# Nanobody variants against a bacterial fumarylacetoacetase-like protein

The starting design is a 124-residue nanobody that sits on a largely hydrophobic patch of loops and strands in a bacterial fumarylacetoacetase-like C-terminal domain-containing protein.

Target: MTGKVKLLPPILPGKIIALGRNFAKHAKEQNAPVPVEPIIFEKAASSIIGHDSPVVYPSFMVKEFKNEARVDHEVELAVIIGKKASKVKAKDAMKYVFGYTIINDVSARNIQEIDFKKTQPWFRSKCIDTFCPIGPLVVTKDEIKNPHNLNVELRVNGKIRQSDSTKNFIFKIPEMIEYITKYLTLLPGDVISTGTPDGISPVFPGDVMEAEIEKIGVLRNKVVKEKY

Starting design: QVQLVESGGGLVQAGGSLRLSCAASGRKFVFLSSGWFRRAPGKEREFVATIFWINGRTFYTDSVKGRFTISRDHAKNTVSLQMNSLRPEDTAVYYCAAKNTFVTIRSVEDVEYWGQGTRVTVSA

Co-folded model of the target and the binder:
């Protein structure tokens, strides 16, 4: 075998902090109450892939769940931190923002459901390799004066699955930054993923996902089967 | 459209130093990864150094570690390569490179924007 180990290039974010259920309609579609405070979790930096890189459908999902295996898309506005932020108040929060991009918070839904029922954190379901597409580029904050009124859309094979606006965030970006920085420090290059609207649905090998956010562009990723 | 312009190349004796500079236009574009590649005579372009614009993290090819220093200047909107203890093997055309991505530039295929190059010649 001539197999070579390719050195993977370093990745900018040290951490990605994501919000769960930050759209009322998304909370409702999951039969969950509208949260009274931010629900936060982490996507591992090792899960990051760029624009046009494949999301790998894990063979262990197929083995364990067979025809019930479910991997979902989740289009989310992503906030890039530009300055070290610790214990930041909401009124000052936007000073710490560098810019915006798109995340597809790809989720192993079967695993998330299992972990929720066992009172376990949403961690392994959100951190599978390739389950954090990010891109296609970063738009600076001065080019998006109001990040709370951006159209958000996700398509699978050209057909719309999610369609909403960031104006419908339950918790706005300043509140996210205040809440998160109460507990942990955000460093330059760290990312906040702001939550997804309703319309989550399964994807399968062969599908093409296109996550689009007004003024940013289209993040495109193909789903491919893992080789065993 | 982003345009990258290199300067600072020239002829230097082995053991000497040069400082390359790369100026970028287009205030609306954010270069998450900026850096330098080089092409020696008869060889392919190879990675030299890169820097993340936002946090200043740097990465170097092994052959230049400890001798070359990449840096950025927010006020001038420039990326620079300080090249010390130069060797004849460092003779090449040096290219500024940039990409708006969350992953560093490591190969030619990763580069979105190229400069035209500046020649560095290191004599024995």
């Amino acid at each position: 075998m001539t197999g070579k180990v390719k050195l993977l290039p370093p990745i900018l974010p040290g951490k990605i902090i994501a919000l769960g259920r930050n759209f009322a309609k998304h909370a409702k579609e999951q039969n969950a109450p509208v949260p009274v405070e931010p629900i936060i979790f982490e996507k591992a930096a090792s899960s990051i892939i760029g624009h046009d890189s494949p999301v790998v459908y894990p063979s262990f999902m197929v083995k364990e769940f067979k025809n019930e295996a479910r991997v979902d898309h989740e289009v989310e506005l992503a906030v890039i931190i530009g300055k070290k932020a610790s214990k930041v108040k909401a009124k000052d929060a936007m000073k710490y923002v560098f810019g915006y991009t798109i995340i597809n918070d790809v989720s192993a839904r079967n695993i998330q459901e299992i972990d929720f029922k066992k009172t376990q954190p949403w961690f392994r379901s959100k951190c599978i390799d390739t389950f954090c597409p990010i891109g296609p580029l970063v738009v600076t904050k001065d080019e998006i004066k109001n990040p709370h009124n951006l159209n958000v859309e996700l398509r699978v094979n050209g057909k719309i699955r999610q369609s909403d606006s960031t104006k419908n965030f339950i918790f706005k970006i300043p509140e996210m930054i205040e809440y998160i920085t109460k507990y942990l420090t955000l460093l330059p290059g760290d990312v906040i993923s702001t939550g997804t609207p309703d319309g989550i649905s399964p994807v399968f090998p062969g599908d093409v996902m296109e996550a689009e956010i007004e003024k940013i562009g289209v993040l495109r990723n193909k789903v491919v089967k893992e080789k065993y | 459209q982003v345009q990258l312009v290199e300067s600072g190349g020239g002829l230097v004796q082995a053991g000497g130093s040069l400082r390359l500079s790369c100026a970028a236009s287009g205030r609306k574009f954010v270069f998450l990864s900026s850096g330098w590649f080089r092409r020696a005579p008869g060889k392919e372009r190879e990675f030299v150094a890169t820097i993340f614009w936002i946090n200043g993290r740097t990465f170097y090819t092994d052959s230049v570690k400890g001798r070359f220093t990449i840096s950025r200047d927010h006020a001038k909107n420039t990326v620079s390569l300080q090249m010390n203890s130069l060797r004849p093997e460092d003779t090449a055309v040096y290219y500024c490179a940039a990409k708006n991505t969350f992953v560093t530039i490591r190969s030619v295929e990763d580069v979105e924007y190229w400069g035209q190059g500046t020649r560095v010649t290191v004599s024995a």

All structures and binding outcomes here are computed, not measured. Residues are numbered sequentially along each chain, without an antibody scheme.

In CDR3, F102 lies among target L12, P13, I80, T101, I134 and V138, while V103, T104 and R106 gather around target P9. The backbones of F102 and T104 hydrogen-bond to those of target L12 and P10, respectively. CDR2 covers target P10 to L12, F98 and P188, and CDR1 meets target F98, V138 and T140. Each design is compared with its parent, the best design so far.

## CDR3 and the target loops

Change: N to Y at position 100 and R to I at position 106. Predicted effect on the binder's hold: looser. In the parent, N100 touches target L137 and hydrogen-bonds to the backbone of target V138, while R106 rests on target P9. Tyrosine may be too bulky to keep that bond, but the variant cannot be placed reliably, and either change could be responsible.

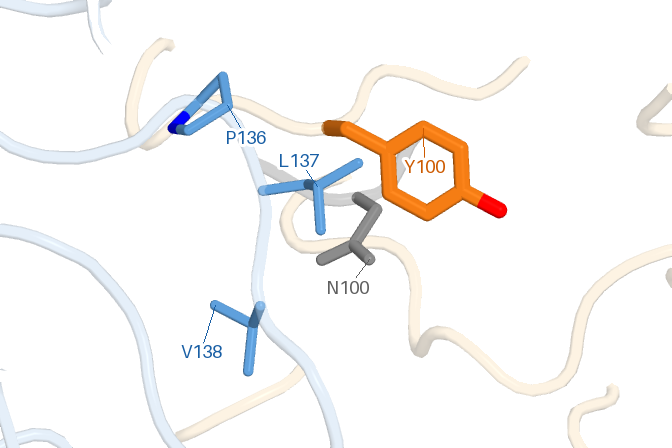
N to Y at position 100 near target P136, L137 and V138, with the old side chain gray, the new one orange and target residues blue. Throughout, dashed lines are the polar contacts of just the one model drawn; the text goes by what most predictions agree on, which may be fewer bonds.

Versus the parent, a design with only N to T at position 100 is predicted to bind worse. Its placement is uncertain. In this setting, the shorter threonine may fail to reach the backbone of target V138 as asparagine does.

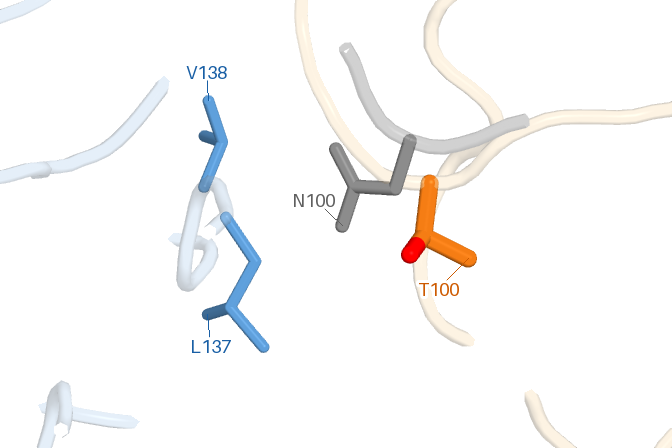
N to T at position 100, overlaid on the parent's pose beside target L137 and V138.

The likely effect of V to F at position 103 is that binding gets much stronger. Valine touches only target P9, whereas phenylalanine reaches target I11 and I49. The larger ring probably buries hydrophobic surface that valine leaves uncovered. This design becomes the parent.

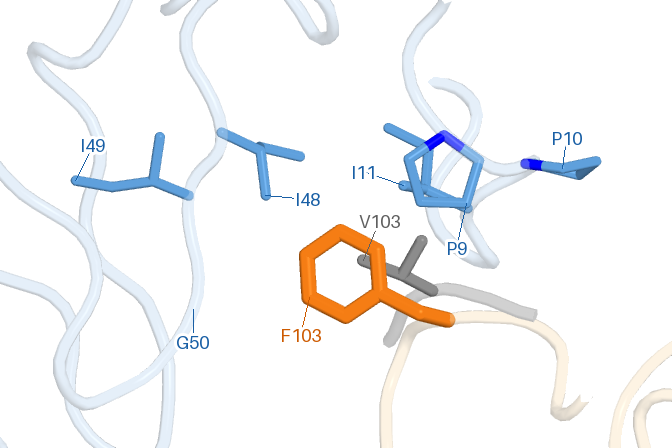
V to F at position 103 among target P9 to I11 and I48 to G50.

In models of the complex, the variant with S to R at position 34 and N to T at position 100 binds more favorably than the parent. Position 34 has no lasting target contact before or after. T100 gives up the hydrogen bond to target V138 and only grazes target P136 and L137. Meanwhile, binder V30 leaves target T140 to form a backbone hydrogen bond with target V138, and binder F29 meets target L137, so CDR1 may compensate. Since T100 alone fared worse earlier, its effect may depend on R34 or F103. Both changes are carried forward.

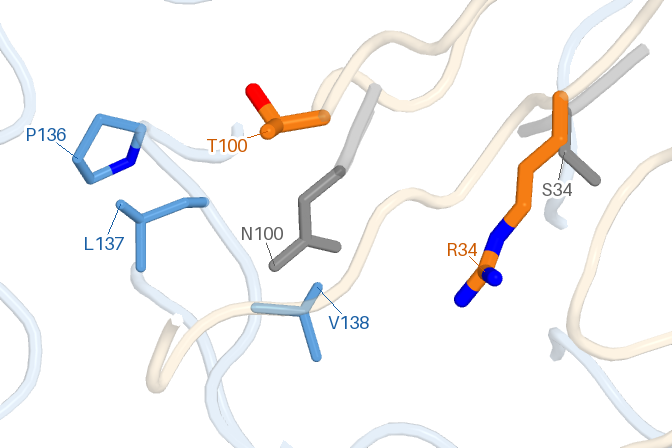
S to R at position 34 and N to T at position 100, with target P136, L137 and V138.

## Hydrophobic and backbone contacts of CDR1 and CDR3

Of the parent and a variant with F to I at position 29 and L to Q at position 32, the better predicted binder is the parent, by far. F29 lies against target L137, and L32 against target L12 and V138. The variant has no dependable placement. Polar glutamine plausibly suits those aliphatic neighbors poorly, though losing the ring at position 29 may also matter.

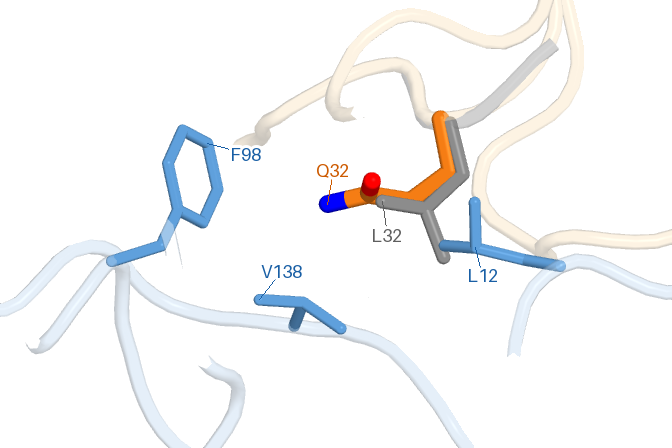
L to Q at position 32, overlaid on the parent's pose near target L12, F98 and V138.

Changing F to L at position 102 leaves the modelled hold much looser. Leucine keeps the backbone hydrogen bond with target L12 and still touches target L12 and I134, but loses target P13, I80, T101 and V138. Binder V30 also loses its bond to target V138. The pocket appears to need the size and shape of the ring as well as its hydrophobicity.

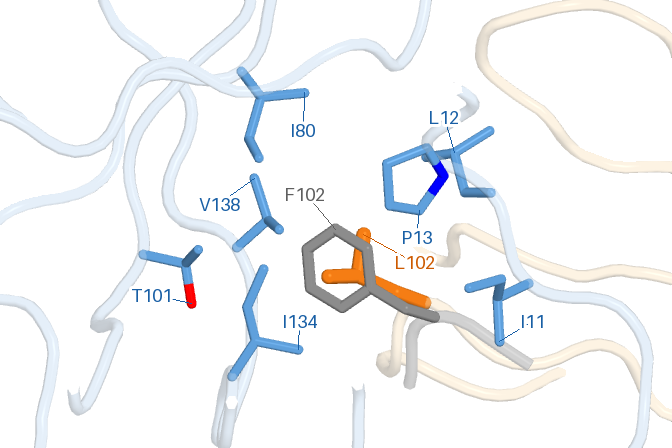
F to L at position 102 among target L12, P13, I80, T101, I134 and V138.

Compared with the parent, a design with T to S at position 101 and T to A at position 104 is expected to bind better. Neither residue at binder position 101 steadily engages the target. A104 keeps both the contact and the backbone hydrogen bond with target P10, suggesting that threonine's hydroxyl is dispensable there. Binder T100 settles against target L137, but the contacts explain little else. Both changes are kept.

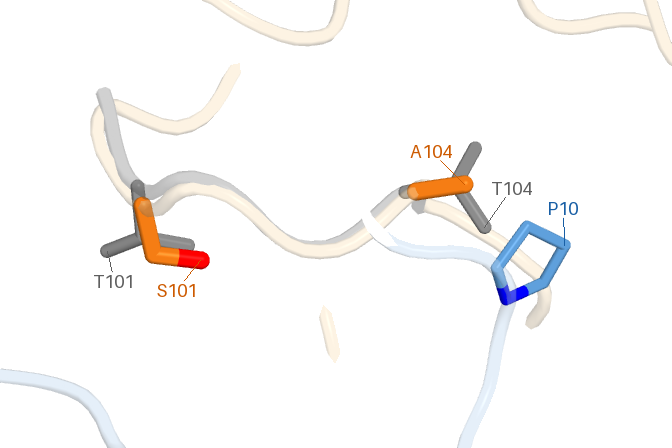
T to S at position 101 and T to A at position 104, with target P10.

## Around target P10 to L12

The predicted effect of N to T at position 55 with R to K at position 57 is much weaker binding. In the parent, N55 sits against target L12 and P188, while R57 only brushes target P10 and I11. Branched threonine might fit the CDR2 loop poorly, but the variant's position is unresolved and the cause stays open.

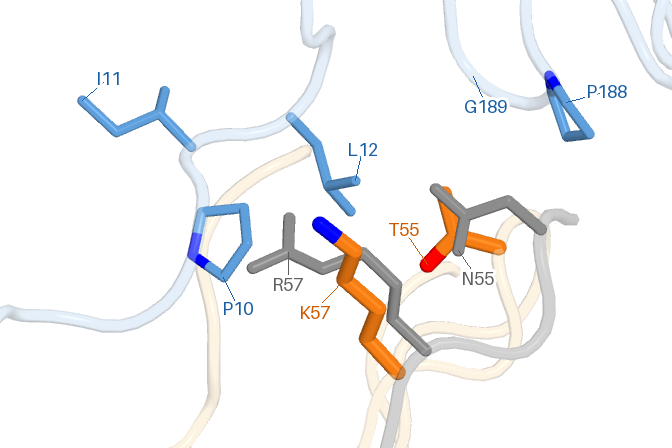
N to T at position 55 and R to K at position 57, near target P10 to L12, P188 and G189.

When modelled with the target, the variant with F to R at position 102 and A to L at position 104 binds far less favorably than the parent. No reliable arrangement emerges. Arginine would bring a charge into the hydrophobic pocket that F102 fills, and leucine could crowd target P10, where A104 makes its backbone bond.

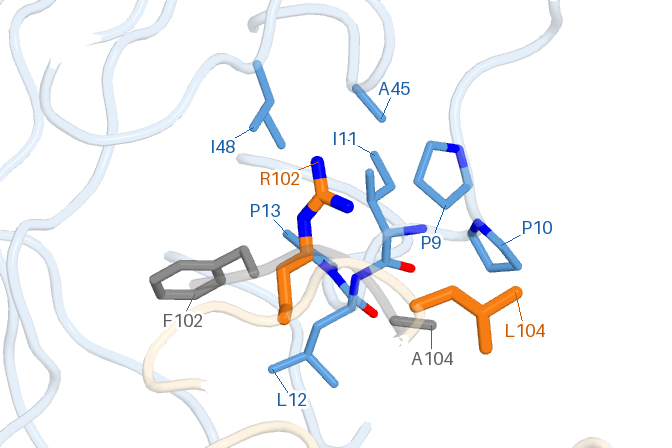
F to R at position 102 and A to L at position 104, overlaid on the parent's pose near target P9 to P13, A45 and I48.

Between the parent and a design with F to A at position 52 and W to Y at position 53, the predictions strongly favor the parent. F52 spans target P10, I11 and L12, and W53 leans on target F98. The variant's contacts are uncertain, but both replacements are smaller and probably cover less nonpolar surface.

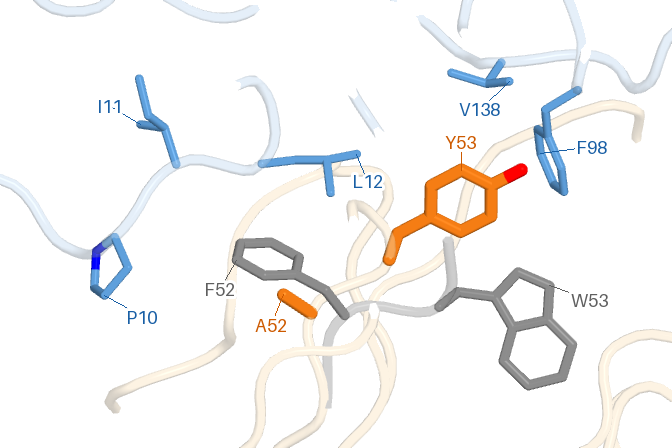
F to A at position 52 and W to Y at position 53, overlaid on the parent's pose near target P10 to L12, F98 and V138.

## Aromatic positions across the binder loops

Change: F to L at position 31. Predicted effect on the hold: about the same. Neither side chain makes sustained contact with the target, which may explain the tolerance. Binder L32 loses target L12 and binder W53 loses target F98, at no evident cost. The parent is retained.

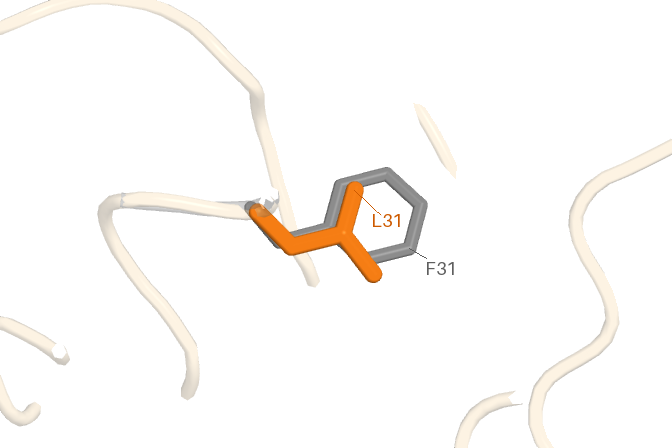
F to L at position 31, with no target residue close enough to draw.

Versus the parent, a design with F to M at position 29 and F to V at position 52 is predicted to bind far worse. M29 lets go of target L137, and V52 keeps target I11 and L12 but misses P10. The backbone bond between binder V30 and target V138 disappears, as do contacts from binder W53 and N55. The cost may be spread across both loops.

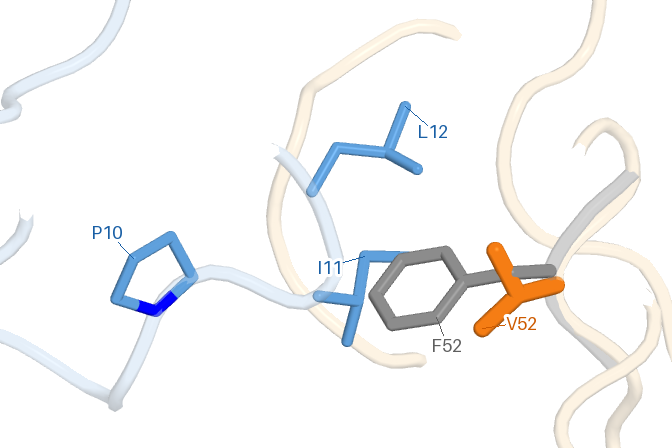
F to V at position 52 beside target P10, I11 and L12.

The expected effect of F to H at position 52 with A to P at position 104 is that binding gets much weaker. The variant cannot be positioned with confidence. Histidine is more polar than the ring it replaces over target P10 to L12, and proline has no backbone NH to offer target P10, so either could contribute.

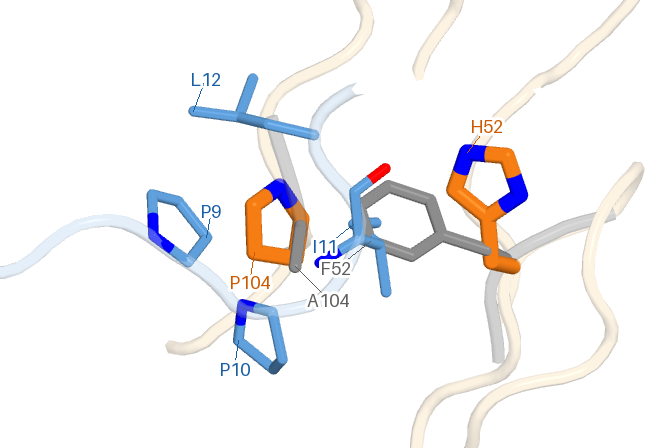
F to H at position 52 and A to P at position 104, near target P9 to L12.

In the computed complex, the variant with W to V at position 53 binds far less favorably than the parent. Valine does not reach target F98. Binder I54 and N55 also lose target L12, and binder T100 loses target L137. Because the L31 design lost the F98 contact without penalty, tryptophan may matter more for supporting its neighbors.

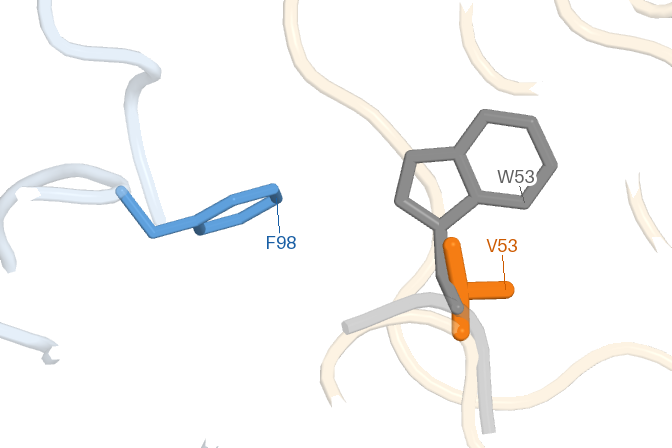
W to V at position 53 beside target F98.

Of the parent and a variant with N to I at position 55 and F to S at position 103, the parent is predicted to be much the better binder. Its N55 touches target L12 and P188, and its F103 covers target P9, I11, I48 and I49. The variant's placement is unclear. Small, polar serine probably leaves those isoleucines exposed, although the change at position 55 may share the cost.

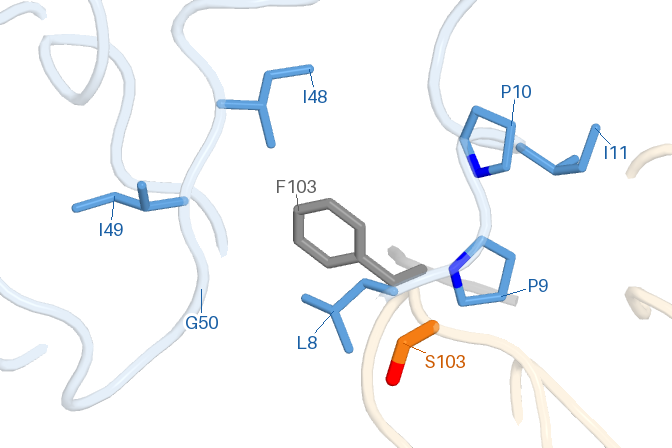
F to S at position 103 among target L8 to I11 and I48 to G50.

## The whole interface

The best design of the series carries R34, T100, S101, F103 and A104. Its interface is modelled with confidence, and it is predicted to bind far better than the starting design.

Final design: QVQLVESGGGLVQAGGSLRLSCAASGRKFVFLSRGWFRRAPGKEREFVATIFWINGRTFYTDSVKGRFTISRDHAKNTVSLQMNSLRPEDTAVYYCAAKTSFFAIRSVEDVEYWGQGTRVTVSA

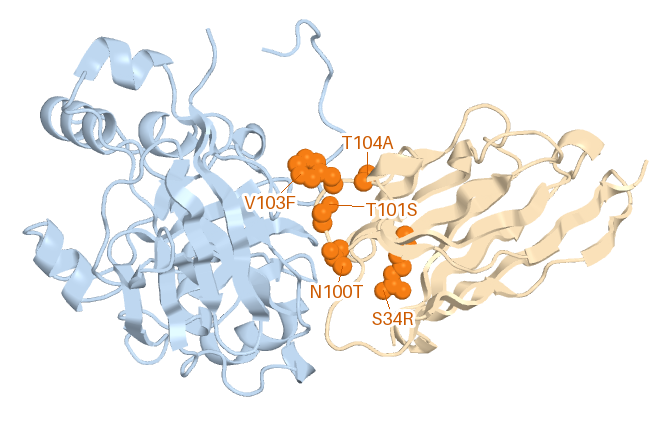
The final complex, with the target pale blue, the binder pale orange and side chains that differ from the start as orange spheres.

Against this target, the predictions favor large hydrophobic side chains combined with backbone hydrogen bonds. The clearest cases, each isolated by a single change, are binder F102 in the pocket by target I80 and I134, F103 over target I11 and I49, and W53 beside target F98. Paired changes suggest, less firmly, keeping binder F29, L32, F52 and N55.

Binder positions 30, 102 and 104 bond to the backbone of target V138, L12 and P10, respectively, and alanine suffices at 104. Binder position 31 tolerates leucine, while T100 is favored only in company with other changes. The predictions argue against shrinking the contacting aromatics and, more tentatively, against polar or charged groups on the hydrophobic patch and leucine or proline at binder position 104.